# Shaping an antibody to a thioesterase surface

The binder covers a patch where a lysine- and arginine-rich helix meets greasy strands and adjoining loops. This surface belongs to the target, a thioesterase family protein from Erysipelotrichaceae.

Target sequence: MELYSVIYRTVEAENLAMVMKSGDLPVLATPQMIAWMEEASCKIAQTKEGYNTVGISMNVSHDAPSPLHARIRIVSHLLEVQGKIYTFEVSAYCGDTCIGKGVHKRAAVNRERFMAKLN

Starting antibody Fv: VH: QVKLVQSGAEVKKPGASVKVSCKASGYTFNFYYLAWVRQAPGQGLEWIGEILPSNGKTNYAQKFQGRATMTADTSTSTVYMELSSLRSEDTAVYYCAREEGYEDLLDVWGQGTTVTVSS VL: DIQMTQSPSSLSASVGDRVTITCQASQDISKFLNWYQQKPGKAPKLLIYYANTLQSGVPSRFSGSGSGTDYTFTISSLQPEDIATYYCQQDYGKYLTFGGGTKVEIK

Computed backbone of the complex, before any changes:
């Protein structure tokens, strides 16, 4: 079982806070960093056929800004599986600098039954 | 805080129908399946079926298909289970139980409704 | 339907004894197996889900194990308040089914 996932992303114009409307500056948007952390976590969460994971919490800090064209390394580490609840430690780096970190939780749900609840 | 309160005991003759209610509180009624489970005297637990209140979708165990009818009244947060063509073998305690929204576990149960079928 | 065969149907043990209950599914249920406790006159209470995960507030003397078709429920040290009937239940299939139950008594 893989316990770690690492992905690399480059900050492009569409990832800037001013463009995503999450701030007024041309720096990596906090929600974009969080979306990449969630993406990395999804790669670890192995589910049974007919199941998907859904995010249920994200508690992270964004500790340093990153400019346009910065290369970001995103790391997700599976800490615990309790029933169908997955707990991840998530972090992001620009070079040697940790730019954000925290804890993410996902639930494995039956796709059909879960989607029925929305409609 | 999640609570399921069922209607009172019923005495019926063979061939009649019975309708048991289950009033929910303390959670978002429409979002959760609600199941019915019965227990004949001295016997084990038997799943009858389930209903999703938001759209009225039901699933009935094969044994009860055609005899059990479940409905939901979202304005009163109440589910009803009607069992027709009663026989002495239908004498049981009838429970409602909520299915937890992510893992679909029967995590909260009503107090039970005793239905007695006798001639 | 997926049939659940639970054994034994009853047992008697002393306080402090290790108690083991087994449940066999008629097909592979991939750990979609739950355990309930029912005390006389009360509704069932979920103890264990997904074969081995304890519900919040459940004492650690309760445990579950197994995979595929074969599952085991264990009370490591039986206490007086554990007098109850225990049921396994599968939620792998569209239709939920319960085992026949195991009545546990103190001798």
């Amino acid at each position: 079982m893989e316990l770690y996932s690492v992905i690399y992303r480059t900050v492009e114009a569409e990832n800037l806070a001013m463009v995503m409307k999450s701030g007024d500056l041309p720096v990596l948007a906090t929600p974009q960093m969080i979306a990449w952390m969630e993406e990395a976590s999804c790669k670890i969460a192995q589910t049974k056929e007919g199941y998907n994971t859904v995010g249920i919490s994200m508690n992270v800090s964004h500790d340093a800004p990153s400019p346009l064209h910065a290369r970001i390394r995103i790391v997700s580490h599976l800490l615990e599986v309790q029933g169908k609840i997955y707990t991840f430690e998530v972090s992001a780096y620009c070079g040697d600098t940790c730019i954000g970190k925290g804890v993410h939780k996902r639930a494995a749900v039956n796709r059909e039954r879960f989607m029925a609840k929305l409609n | 805080q999640v609570k399921l309160v069922q209607s009172g005991a019923e005495v019926k003759k063979p061939g009649a129908s019975v309708k048991v209610s289950c009033k929910a509180s303390g959670y978002t009624f429409n979002f959760y399946y609600l199941a019915w489970v019965r227990q004949a005297p001295g016997q084990g637990l038997e799943w009858i079926g389930e209903i999703l209140p938001s759209n009225g979708k039901t699933n009935y165990a094969q044994k009860f298909q055609g005899r059990a009818t479940m409905t939901a009244d979202t304005s009163t947060s109440t589910v009803y289970m009607e069992l027709s063509s009663l026989r002495s073998e239908d004498t049981a305690v009838y429970y409602c139980a909520r299915e937890e929204g992510y893992e679909d576990l029967l995590d909260v149960w009503g107090q039970g409704t005793t239905v007695t079928v006798s001639s | 339907d997926i049939q659940m065969t639970q054994s034994p149907s009853s047992l008697s043990a002393s306080v402090g004894d290790r108690v083991t209950i087994t449940c066999q599914a008629s097909q592979d249920i991939s750990k979609f197996l739950n355990w309930y406790q029912q005390k006389p006159g009360k509704a069932p209470k979920l103890l264990i889900y997904y074969a081995n995960t304890l519900q919040s507030g459940v004492p650690s003397r309760f445990s579950g194990s197994g995979s595929g078709t074969d599952y085991t429920f264990t009370i490591s040290s039986l206490q007086p308040e554990d007098i109850a009937t225990y049921y396994c239940q599968q939620d792998y299939g569209k239709y939920l089914t319960f085992g026949g139950g195991t009545k546990v008594e103190i001798k």

All structures and binding effects here are computed, not measured, and may be mistaken. H: and L: mark the antibody's heavy and light chains, each numbered sequentially; unprefixed residues are the target's. Each step mutates the template, the best design so far.

## Step 1

Q: H:Y33 rests against R113 and K117, H:E50 forms a salt bridge with R113, and L:S30 has no steady contact. Do H:Y33N, H:E50D and L:S30G give the target a stronger partner?

A: No, a predicted weaker one, with no reliable pose. Shorter side chains may fall short of the helix.

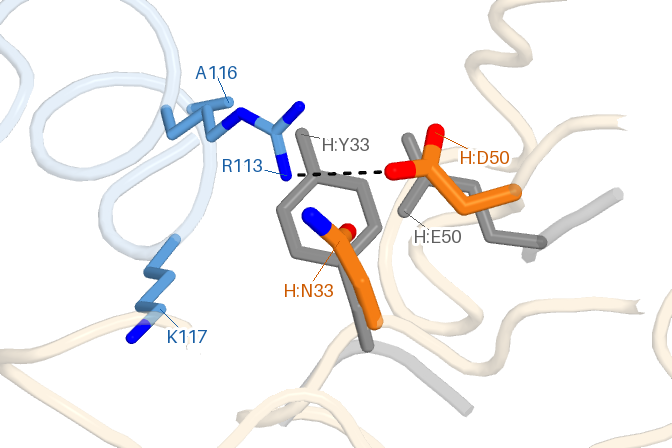
H:Y33N and H:E50D near R113 and K117, with old side chains gray, new ones orange and target residues blue. Each close-up shows one of several predicted models, with close polar atoms joined by dashes; some don't hold up in repeat predictions, and the text doesn't count them.

## Step 2

Q: Suppose we introduce H:F31L, L:F32V and L:Y92H. The old rings touch, respectively, K117; K48, Y51 and K84; and K48. What happens to binding?

A: Predicted binding decreases, and the placement is uncertain. Smaller side chains probably cover the light chain's lysine-rich patch less well.

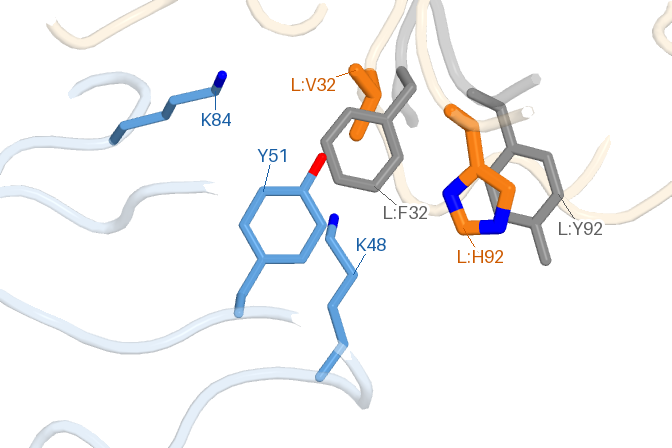
L:F32V and L:Y92H beside K48, Y51 and K84.

## Step 3

Q: H:Y33 lies against R113 and K117, H:S54 grazes A116 and K117, and H:Y102 nestles among V54, I56, A107, V109 and F114. How do H:Y33F, H:S54F and H:Y102F affect the bound state?

A: It is predicted to be destabilised, with no dependable pose. A ring replacing the small H:S54 may crowd the helix.

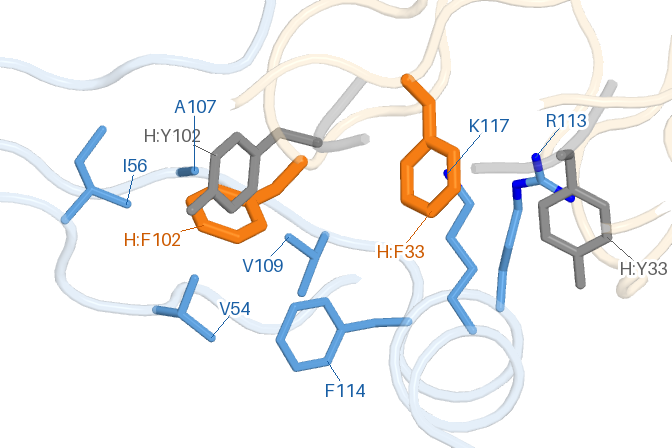
H:Y102F and H:Y33F with V54, I56, R113, F114 and K117.

## Step 4

Q: H:F31 leans on K117, H:S54 skims the helix, and H:Y102 occupies the greasy patch. What is the impact of H:F31Q, H:S54F and H:Y102F on binding strength?

A: Computed strength decreases, again without a trustworthy pose. The mutations shared with step 3 are suspects, but neither is tested alone.

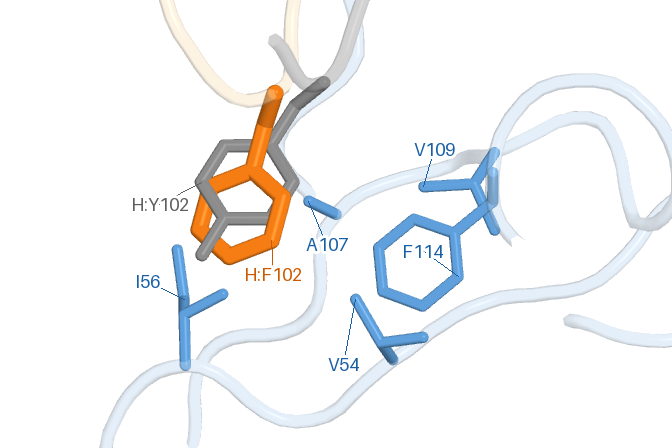
H:Y102F among V54, I56, A107, V109 and F114.

## Step 5

Q: H:F31 contacts K117, H:E103 touches K84 and I85 and hydrogen-bonds to K84's backbone, and L:Y50 covers G83 and K84. Do H:F31K, H:E103L and L:Y50E make a stronger partner?

A: Yes, a predicted stronger one, which becomes the template. H:L103 sits against K84 and I85, L:E50 hydrogen-bonds to K84's backbone, and H:K31 only brushes K117. L:K31 and L:N52 gain contact with Q82, while L:F32 trades K48 for G83. Leucine plausibly suits the nonpolar I85, and glutamate the positive loop, though their contributions cannot be separated.

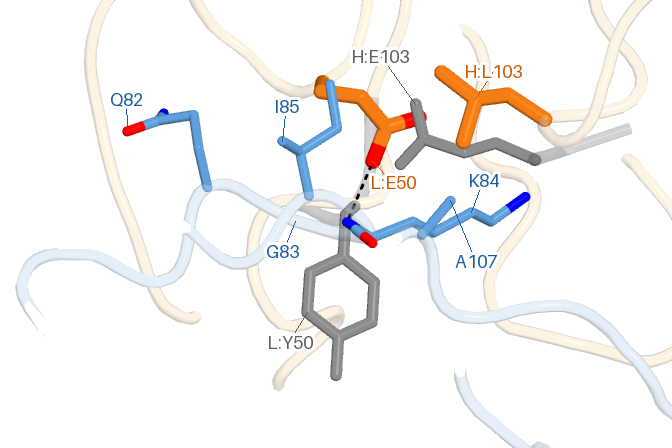
H:E103L and L:Y50E around G83, K84 and I85.

## Step 6

Q: H:Y102 now contacts V54, I56 and F114, and L:N52 hydrogen-bonds to Q82. What happens to binding with H:Y102N and L:N52Y?

A: Predicted binding drops sharply, leaving no credible pose. A small polar amide is probably a poor match for these hydrophobic residues, and the Q82 bond may also be lost.

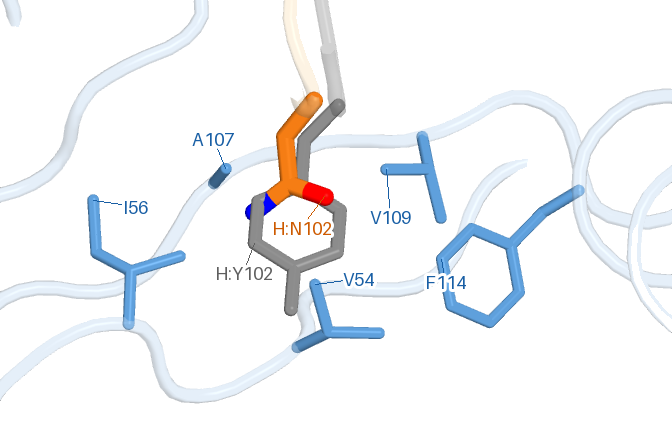
H:Y102N facing V54, I56 and F114.

## Step 7

Q: H:D104 forms salt bridges with R113 and K117, L:D91 pairs with K84, and framework residue L:Y49 has no steady contact. How would you characterise the effect of H:D104E, L:Y49R and L:D91N on the bound state?

A: It is greatly destabilised in the model, and no pose is convincing. Removing an acid and adding arginine likely disfavors this positive surface; the longer glutamate may also fit poorly.

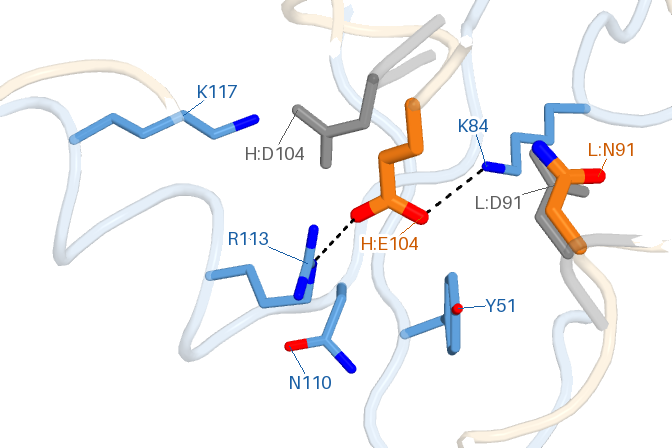
H:D104E and L:D91N with K84, R113 and K117.

## Step 8

Q: H:L52 lies on A116 and K117, H:S54 grazes A116, and H:D104 pairs with R113 and K117. Identify the impact of H:L52G, H:S54R and H:D104R on binding strength.

A: Predicted strength falls steeply, with the pose unresolved. Arginine at H:104 probably turns attraction into repulsion, while glycine removes leucine's packing.

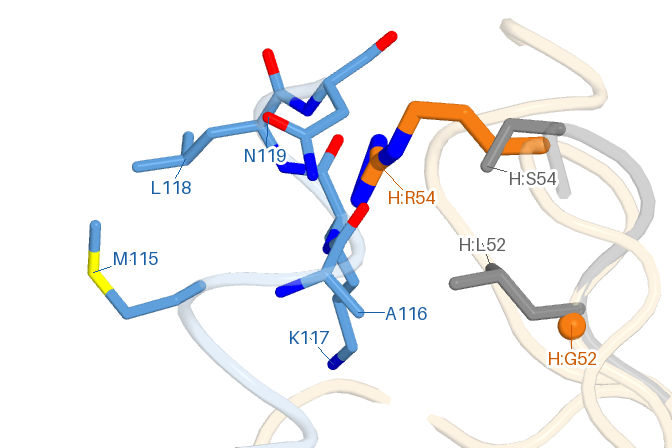
H:S54R and H:L52G near A116 and K117, with the variant laid onto the earlier design's pose.

## Step 9

Q: H:E50 pairs with R113, H:L103 touches K84 and I85, and L:K31 meets Q82. Do H:E50Y, H:L103F and L:K31S yield a stronger partner?

A: No, a much weaker one is predicted, without a reliable placement. Tyrosine cannot replace the salt bridge, and phenylalanine may be too bulky beside I85.

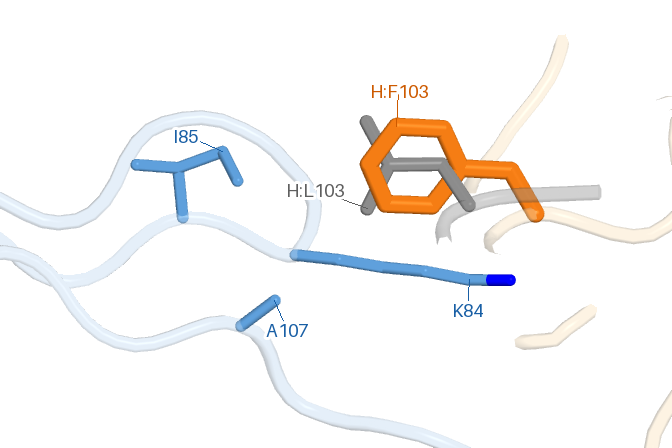
H:L103F beside K84, I85 and A107.

## Step 10

Q: H:Y102 sits against V54, I56 and F114, and L:F32 against Y51, G83 and K84. If we introduce H:Y102F and L:F32W, what happens to binding?

A: Predicted binding increases greatly, making this the template. Both rings keep their neighbors; H:F102 adds V109, and L:W32 hydrogen-bonds to G83's backbone. Dropping the hydroxyl plausibly suits the greasy patch, while tryptophan supplies a donor that phenylalanine lacks. Either could drive the gain, and the losses in steps 3 and 4 may reflect H:Y102F's companions.

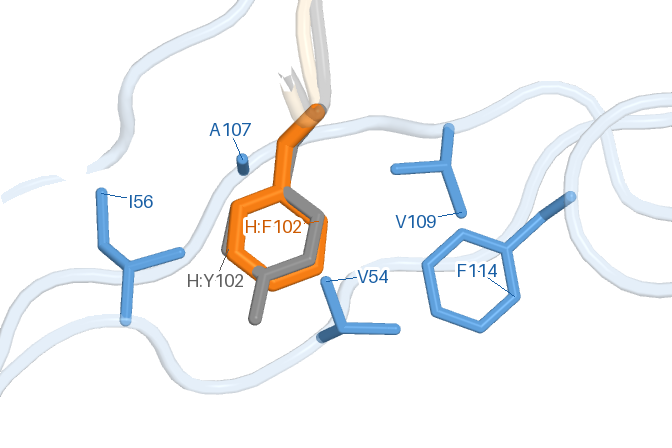
H:Y102F against V54, I56, V109 and F114.

## Step 11

Q: H:Y33 contacts R113 and K117, while L:K31 and L:N52 both touch Q82, the latter with a hydrogen bond. How do H:Y33W, L:K31D and L:N52R affect the bound state?

A: The modelled complex is destabilised. H:W33 keeps only K117, and both new light-chain residues lose steady contact. That loosening may explain the result, despite new bonds from L:T53 to Q82 and H:E99 to K117.

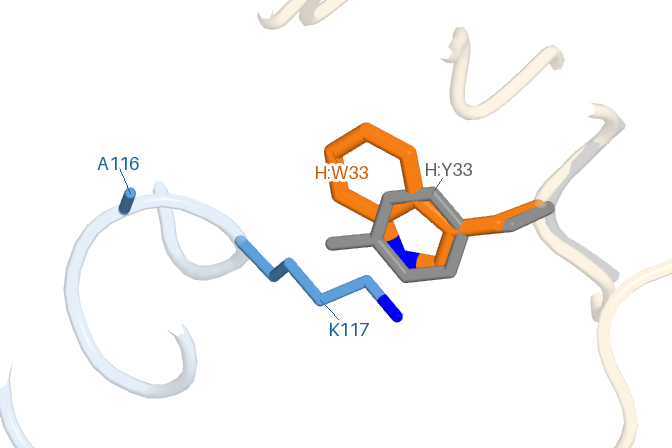
H:Y33W near A116 and K117, with the old binder laid onto the new pose.

## Step 12

Q: H:Y33 rests on R113 and K117, H:N55 brushes A116, and H:G101 skims K117. What do H:Y33W, H:N55K and H:G101I do to binding strength?

A: Predicted strength is essentially unaffected, so the template stays. H:W33 adds a hydrogen bond to R113's backbone, H:K55 reaches N119, and H:I101's backbone bonds to K117. Why these additions bring no gain is unclear.

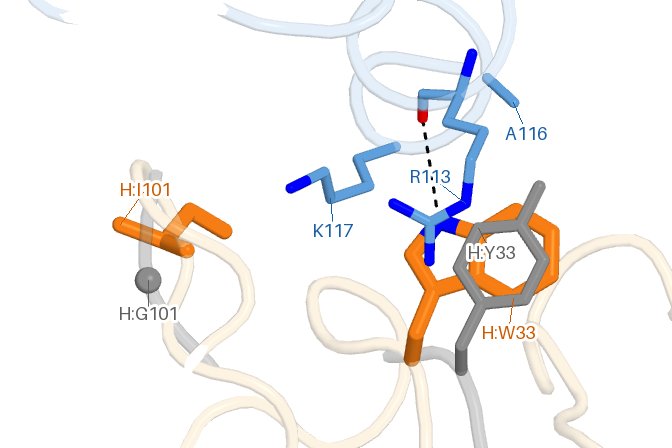
H:Y33W and H:G101I alongside R113, A116 and K117.

## Step 13

Q: H:Y33 covers R113 and K117, and H:L52 touches A116. Do H:Y33S and H:L52Q give the target a stronger partner?

A: No, the prediction is a weaker one. The pose shifts: H:S33 scarcely reaches K117, H:Q52 bonds to K117's backbone, and light-chain contacts with K48, Q82 and G83 thin out. New polar contacts apparently cannot replace the ring's packing.

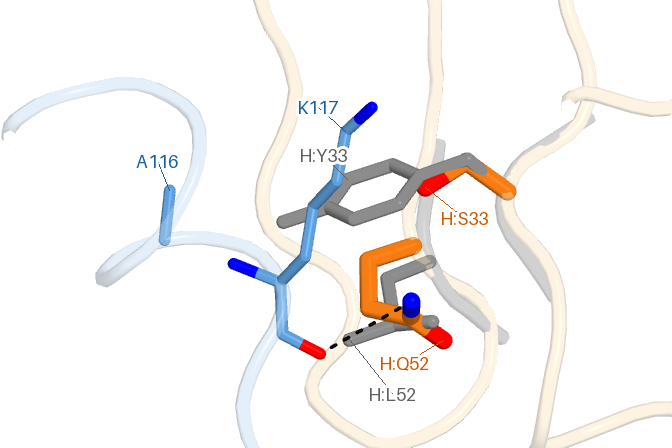
H:L52Q and H:Y33S near A116 and K117, with the old binder laid onto the new pose.

## Step 14

Q: H:Y33 lies against R113 and K117, H:S54 grazes A116 and N119, and H:E100 has no steady contact. What happens to binding with H:Y33W, H:S54G and H:E100S?

A: Predicted binding increases, and this becomes the template. H:W33 covers both basic residues, while H:G54 and H:S100 make no lasting contact. H:G101 bonds to K117 and L:W32 reaches K48, though H:L103 loses a backbone bond to K84. Given steps 11 and 12, tryptophan's value seems context-dependent; the smaller residues may let the loops settle.

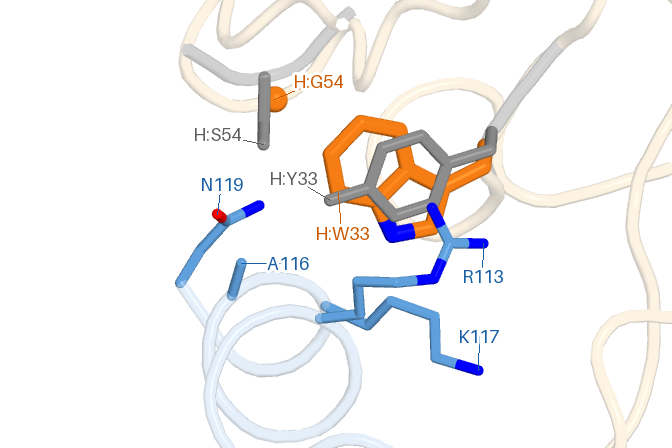
H:Y33W and H:S54G with R113, A116, K117 and N119.

## Step 15

Q: H:K31 bonds to L118's backbone, L:W32 spans K48, Y51, G83 and K84, and L:Y92 holds K48. How do H:K31I, L:W32A and L:Y92F affect the bound state?

A: It is predicted to be severely destabilised, with no well-defined pose. The likeliest cause is alanine, which offers neither tryptophan's broad face nor its donor.

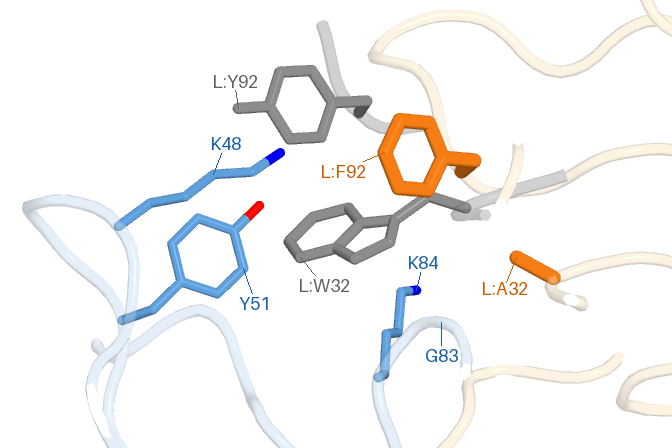
L:W32A and L:Y92F beside K48, Y51, G83 and K84.

## Step 16

Q: L:N52 hydrogen-bonds to Q82, L:G93 brushes K48, and L:K94 has no steady contact. Identify the impact of L:N52R, L:G93S and L:K94L on binding strength.

A: Computed strength barely changes, and the template stands. Unlike in step 11, L:R52 holds Q82 and forms a salt bridge with E80. L:S93 loses contact, and L:L94 grazes Y51, N110 and R113. H:W33 gains a bond to R113 as H:G101 loses its bond to K117, so gains and losses may cancel.

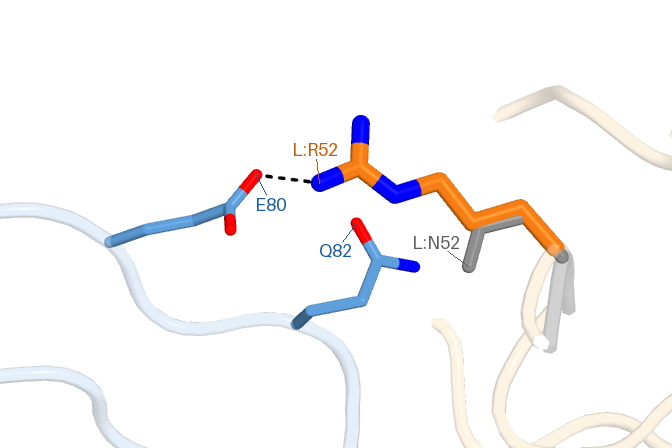
L:N52R with E80 and Q82.

## What this target wants

The best design comes from step 14 and carries H:F31K, H:Y33W, H:S54G, H:E100S, H:Y102F, H:E103L, L:F32W and L:Y50E. It is predicted to bind far better than the start, with moderate confidence in the interface.

Final sequence: VH: QVKLVQSGAEVKKPGASVKVSCKASGYTFNKYWLAWVRQAPGQGLEWIGEILPGNGKTNYAQKFQGRATMTADTSTSTVYMELSSLRSEDTAVYYCARESGFLDLLDVWGQGTTVTVSS VL: DIQMTQSPSSLSASVGDRVTITCQASQDISKWLNWYQQKPGKAPKLLIYEANTLQSGVPSRFSGSGSGTDYTFTISSLQPEDIATYYCQQDYGKYLTFGGGTKVEIK

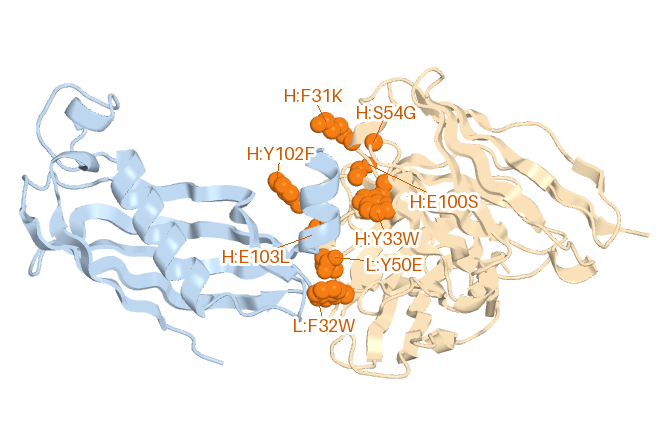
The final complex, with the target pale blue, the binder pale orange and side chains that differ from the start as orange spheres.

The predictions favor acids facing the basic residues: H:E50, H:E99 and H:D104 at R113, H:D104 also at K117, and L:D91 and L:E50 at K84. H:K57 complements E112.

They also favor a hydrophobic ring at H:102 against V54, I56 and F114, leucine at H:103 beside I85, and a large aromatic at H:33 over R113 and K117. On the light chain, tryptophan at L:32 covers Y51 and bonds to G83, while L:Y92 holds K48 and L:N52 holds Q82.

The predictions discourage shrinking those rings, altering the salt-bridging acids, or placing bulk at H:54. Because mutations always arrive in groups, each preference remains an inference.